Mutating a nanobody against Protein CEPU-1

The target is Protein CEPU-1 from Trichonephila, possibly a single domain of it: MYCKKMEHALKRQQNFQVPFFAETASNLTVAEGRTATLPCVVENLGNYRLAWIHKDRHNLLTLHDQVITRNPRISIHHNNYRSWWLEIKDVKLEDSGHYMCQINTAPMISQTRHLEVVGNV

The starting nanobody, numbered sequentially along its chain: EVQLQASGGGLVQAGGSLRLSCAASGRTSSIISMAWFRQAPGKEREFVTAISLSDGRTSYTDSVKGRFTISRDNAKNTVYLEMNSLKPEDTAVYYCATFLFFGDNYRVLEGFAEYWGQGTQVTVSS

Backbone model:
């Protein structure tokens, strides 16, 4: 029995209980000295954990709601464990790079954004 | 895919030494760091030490600092764990794992390991 309604219902049900990113990643451009806010919106996070990683430097920045990096300009925020924001205050040119939001599913899923910090020229 | 082969375990007297190896094969170019975890009977798996394959930074749990040394051989995609001054409480199955990053707090990062080895038994007699 082949039903397009059944196929669509099954696909939605398959995604309901596992984490997924609710938005596509977009790149950001931020002026030097301002605050960069990098979002990661996740449905069905449950008991999984979310990490932010600076890919170019291979450094773990935050793990769930804990800031791991010693960089005092970095903070992590969320609303109801769904909308997450990595915040980088007083951005510098060296903050430019790729930032990855990673969820510890099996296999792991991730979403990467490029941050470009531009000078006040 | 990445495969990890851990070896070098065995039986040793307290105060003795062992050297563990973890060799990675397959698509190893994505590996940023490798770590050792251990699990004693009836206990949760715990972090021991990690090394960055990209720049050589290391991290150690407090109970092994000064006794254990992790090192790397990037040409062989292999990390080594030199364990000295072994104590009975070091008795465990030792597992190696890979990560796509390096961090300072691997205690809470176990769930972010990409691949795991099968483990090698270390037994330290009193």
């Amino acid at each position: 029995m082949y039903c397009k309604k059944m196929e669509h219902a099954l696909k939605r049900q398959q995604n309901f209980q596992v984490p997924f990113f609710a938005e596509t990643a977009s790149n950001l451009t931020v002026a030097e000295g301002r605050t960069a806010t990098l979002p990661c919106v996740v449905e069905n996070l449950g008991n999984y954990r979310l990490a932010w990683i600076h890919k170019d430097r291979h450094n773990l920045l935050t793990l769930h709601d804990q800031v791991i990096t010693r960089n005092p300009r970095i903070s992590i925020h969320h609303n109801n464990y769904r909308s997450w924001w990595l915040e980088i205050k007083d951005v510098k040119l060296e903050d430019s790079g790729h930032y990855m939001c990673q969820i510890n599913t099996a296999p792991m899923i991730s979403q990467t954004r490029h941050l470009e910090v531009v000078g006040n020229v | 895919e990445v495969q990890l082969q851990a070896s070098g375990g065995g039986l040793v007297q307290a105060g003795g030494s062992l050297r563990l190896s973890c060799a990675a094969s397959g698509r190893t170019s994505s590996i940023i760091s490798m770590a050792w975890f251990r699990q004693a009977p009836g206990k949760e798996r715990e972090f021991v030490t990690a090394i960055s394959l990209s720049d050589g930074r290391t991290s150690y749990t407090d109970s092994v600092k000064g006794r254990f040394t992790i090192s790397r051989d990037n040409a062989k995609n292999t990390v080594y764990l030199e364990m000295n001054s072994l104590k009975p409480e070091d008795t465990a199955v030792y597992y190696c794992a890979t990560f796509l990053f390096f961090g300072d707090n691997y205690r809470v990062l176990e769930g972010f390991a990409e691949y795991w080895g099968q483990g090698t038994q270390v037994t330290v007699s009193s």

All structures and binding changes here are a computer model's predictions, not laboratory observations.

Trial 1. We begin with R57D, F102N and G103S, and the result is superior to the start by the score. In CDR2, the binder's Arg57 hydrogen-bonds to target Asn59, whereas Asp57 finds no lasting partner. In CDR3, Asn102 keeps the hydrogen bonds that Phe102 makes to target His58 and Leu60, which run backbone to backbone and need no aromatic ring. Ser103 rests against Leu60, which Gly103 only grazes. That closer fit may help, but we cannot divide the credit. All three mutations enter the parent sequence, our best design so far.

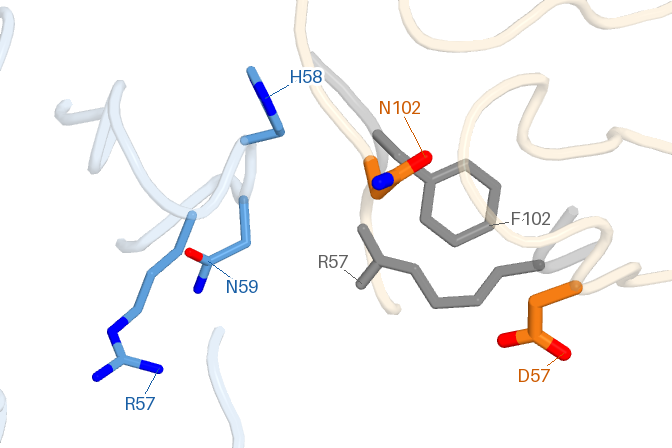
F102N and R57D with target Arg57, His58 and Asn59, showing old side chains in gray, new ones in orange and target residues in blue. These views use one predicted model apiece and draw its polar contacts as dashes; only those that persist from model to model count as bonds in the text.

Trial 2. N102L, on its own, is inferior by the score, so we keep Asn102. Leucine makes the same backbone hydrogen bonds to target His58 and Leu60, and the contacts therefore don't explain the loss. Perhaps a polar side chain suits this spot better than a greasy one.

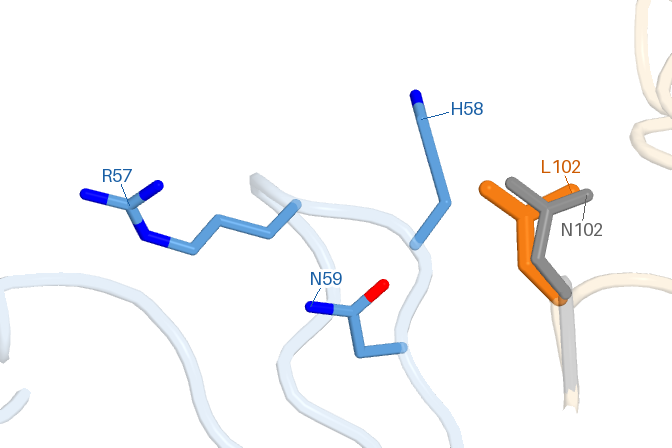
N102L with target Arg57, His58 and Asn59.

Trial 3. With A113Y, the design is far inferior by the score. The binder's Ala113, late in CDR3, only brushes target Met108, and with tyrosine there the model cannot place the nanobody reliably. The ring may be too much for this part of the loop to accommodate. Alanine stays.

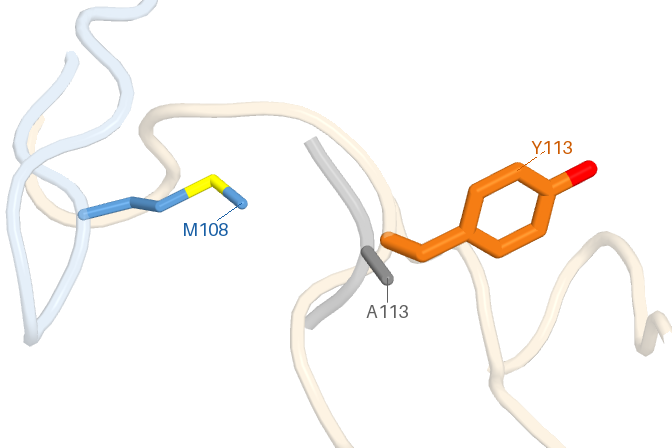
A113Y near target Met108, with the variant overlaid on the parent's pose.

Trial 4. Next comes D104P, which by the score is far superior to the parent sequence. Asp104, in the binder's CDR3, lies against target Arg70 and forms a salt bridge with it. Pro104 gives that up and settles on target Ile68. An exposed salt bridge often earns little, because water competes for both charges. Proline offers a nonpolar ring to a nonpolar neighbor and also restricts the backbone, so it may steady the loop in a useful shape. We carry Pro104 forward.

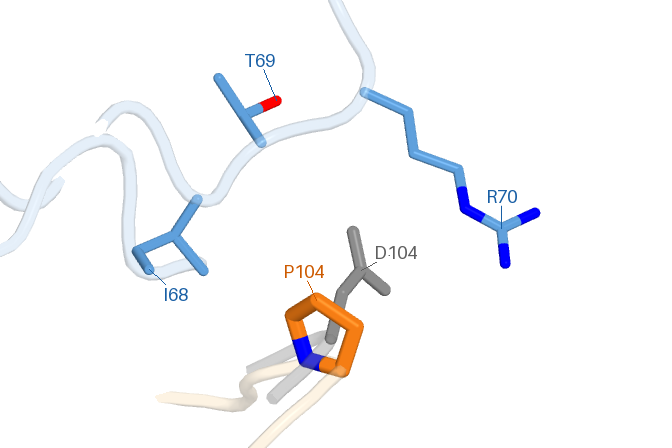
D104P with target Ile68, Thr69 and Arg70.

Trial 5. F101Y, N102L and L109R together give a design far inferior by the score. In the parent sequence, the binder's Phe101 lies on target Ile53 and Leu60, and its Leu109 on target Leu60 and Leu63. The variant docks differently. Tyr101 moves to target His58, Leu102 lacks the backbone hydrogen bonds and just reaches target Met108, and Arg109 skims target Met108 and Ile109. Adding a hydroxyl and a charge to this hydrophobic contact plausibly upsets it, though neither is tested alone. We keep none of the three.

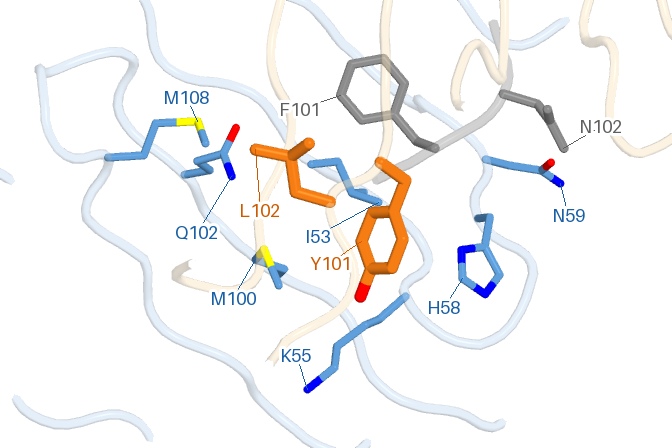
F101Y and N102L with target Ile53, Lys55, His58, Asn59, Met100, Gln102 and Met108.

Trial 6. Now we pair I32Y with A113Y, and by the score the pair is far inferior. The binder's Ile32, in CDR1, normally leans on target His58, with Ala113 at the fringe of target Met108, but this variant has no trustworthy docking. Since A113Y did the same by itself, we learn little about Tyr32. The parent sequence stands.

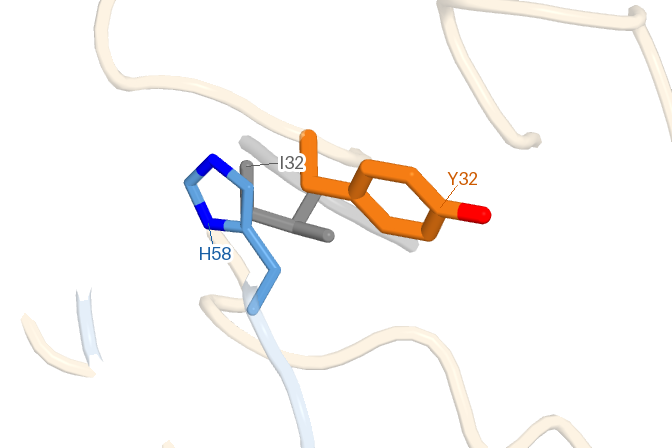
I32Y with target His58.

Trial 7. The score rates L100G with V108L, both in CDR3, superior to the parent sequence. The binder's Leu100 has only a glancing contact with target Gln102, and Gly100 has no consistent contact at all. Val108 sits against target Leu63, while Leu108 touches it only lightly. Both contacts thin out, so they don't account for the gain. Glycine might let the loop relax, but either mutation could be responsible. Both join the parent sequence.

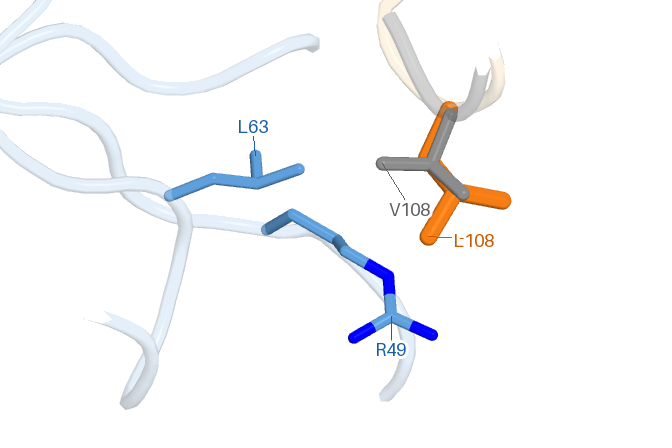
V108L with target Arg49 and Leu63.

Trial 8. L109D comes out far inferior by the score. The binder's Leu109 nestles against target Leu60 and Leu63, and with aspartate the model finds no convincing complex. A carboxylate would have to shed water to sit on two leucines that cannot compensate its charge. That likely cost also fits the variant carrying Arg109. We retain leucine.

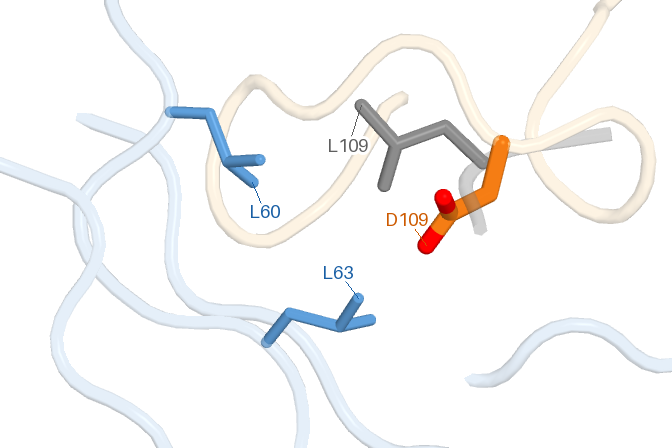
L109D near target Leu60 and Leu63, with the variant superimposed on the parent's pose.

Trial 9. We try A113L, and it is far inferior by the score. Alanine's faint contact with target Met108 gives way to an uncertain placement of the whole binder. Leucine might seem a natural partner for methionine, yet it fares as tyrosine did, which suggests that the trouble goes beyond aromatic rings. Ala113 remains.

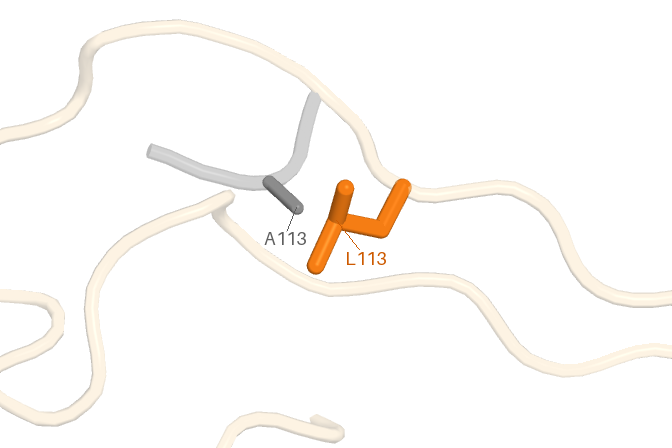
A113L, with no target residue near enough to be drawn.

Trial 10. Combining L108V, L109E and F112L leaves the design far inferior by the score. In the parent sequence, the binder's Leu108 and Leu109 meet target Leu63, and Leu109 also meets Leu60. Its Phe112 fits among target Arg49, Ala51, Leu63, Gln102, Ile103, Asn104 and Met108. The variant yields no dependable pose. Valine has been tolerated at 108 before, so suspicion falls on the charge at 109 and the lost ring at 112, without separating them. All three are dropped.

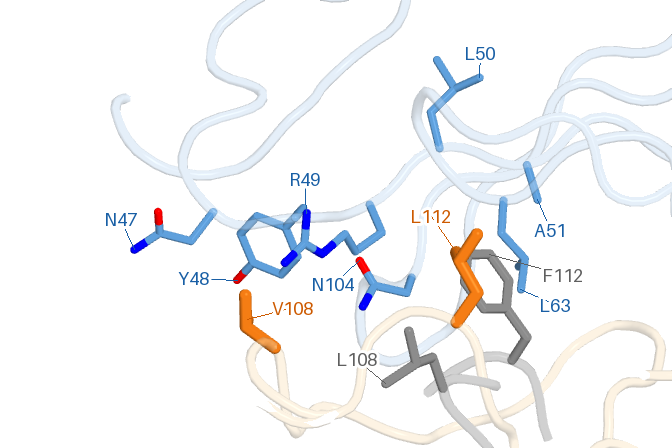
F112L and L108V with target Asn47, Tyr48, Arg49, Leu50, Ala51, Leu63 and Asn104.

Trial 11. By the score, P104Y is far inferior to the parent sequence. The binder's Pro104 sits on target Ile68, whereas the tyrosine variant cannot be docked with confidence. Even aspartate supported a bound pose here, so losing proline's rigidity is probably not the whole story, and tyrosine may simply be too bulky. Proline keeps its place.

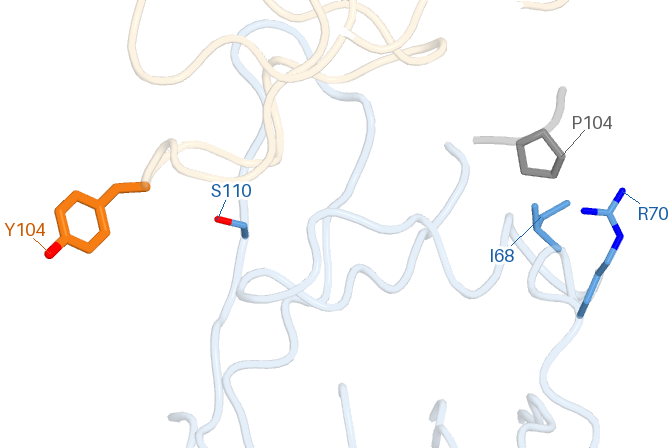
P104Y near target Ile68, Arg70 and Ser110, with the variant laid over the parent's pose.

Trial 12. A113D proves far inferior by the score, and we stay with alanine. The light touch on target Met108 is again replaced by an unresolved binding mode. Aromatic, aliphatic and acidic replacements have now behaved alike, and all are larger than alanine. I infer that size or loop shape matters here, since so marginal a contact explains little.

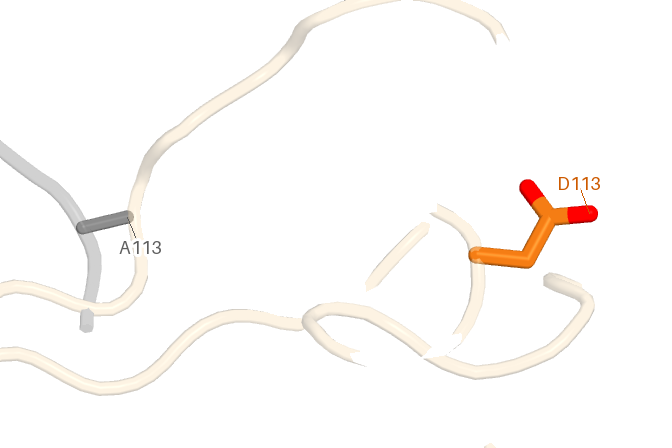
A113D with the variant overlaid on the parent's pose and no target residue within drawing range.

Trial 13. Here we make I32T, F101H and S103Y, a set that the score finds far inferior. The binder's Ile32 ordinarily meets target His58, its Phe101 covers target Ile53 and Leu60, and its Ser103 adjoins Leu60. With the mutations, the model settles on no clear arrangement. Threonine and histidine make two nonpolar contacts more polar, and tyrosine may crowd the space beside Leu60. Any of these could do the damage, and none is kept.

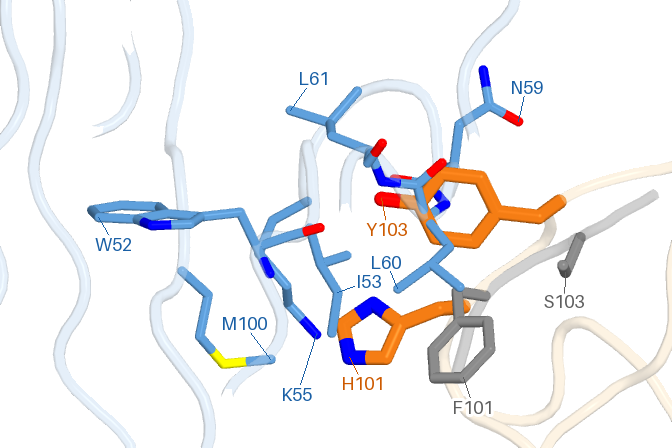
F101H and S103Y near target Trp52, Ile53, Lys55, Asn59, Leu60, Leu61 and Met100, with the variant placed in the parent's pose.

Trial 14. G111I and F112S make a variant far inferior by the score. The binder's Gly111 lightly contacts target Asn104 and Met108, while Ile111 presses on target Arg49. Next door, Phe112's broad footprint shrinks to Ser112 skimming target Leu63 and Met108. Serine probably leaves the ring's space mostly empty, although replacing a flexible glycine could also strain the loop. The parent sequence is unchanged.

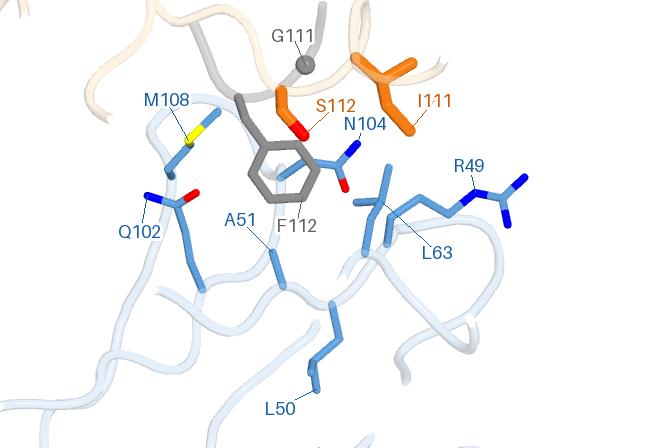
F112S and G111I with target Arg49, Leu50, Ala51, Leu63, Gln102, Asn104 and Met108.

Trial 15. F112L by itself is inferior by the score. Where the binder's Phe112 fits snugly, Leu112 makes only loose contacts with target Ala51, Leu60, Leu63, Gln102, Asn104 and Met108, and loses Arg49 and Ile103. Leucine is hydrophobic too, so the site seems to want the breadth of a flat ring. The loss is milder than in trial 10, suggesting that the other mutations contributed there. We keep phenylalanine.

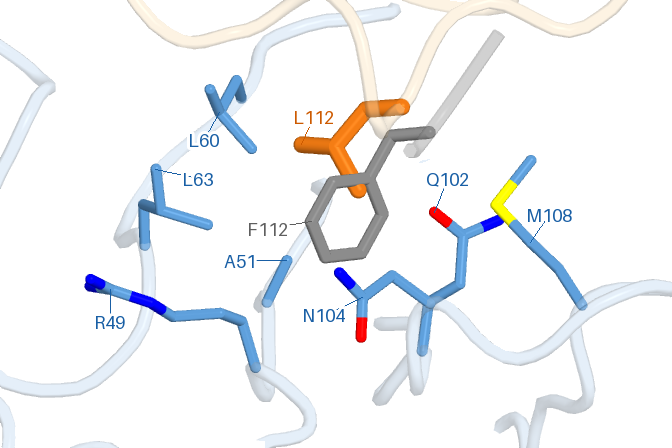
F112L with target Arg49, Ala51, Leu60, Leu63, Gln102, Asn104 and Met108.

The best design is thus the one from trial 7, carrying R57D, L100G, F102N, G103S, D104P and V108L. It is far superior to the start by the score, and its interface is predicted with confidence.

Its sequence is: EVQLQASGGGLVQAGGSLRLSCAASGRTSSIISMAWFRQAPGKEREFVTAISLSDGDTSYTDSVKGRFTISRDNAKNTVYLEMNSLKPEDTAVYYCATFGFNSPNYRLLEGFAEYWGQGTQVTVSS

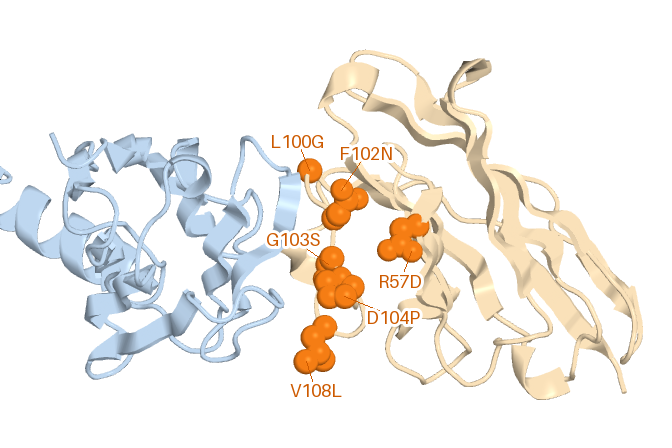
The whole final complex, with the target pale blue, the binder pale orange and side chains that differ from the start as orange spheres.

So what does this target want? The predictions favor a largely hydrophobic CDR3 lying across its strands. On the binder, that means phenylalanine at 112, between target Ala51, Leu63, Met108 and their neighbors, leucine at 109 on target Leu60 and Leu63, and proline at 104 on target Ile68. Position 102 supplies backbone hydrogen bonds to target His58 and Leu60, with asparagine preferred to leucine. The binder's Phe101, Ser103 and Ile32 complete the contact around target Ile53, Leu60 and His58, though they were only ever mutated alongside other residues.

The predictions argue against a charge at binder position 109, a smaller side chain at 112, tyrosine's bulk at 104, and enlarging Ala113, however little it touches the target.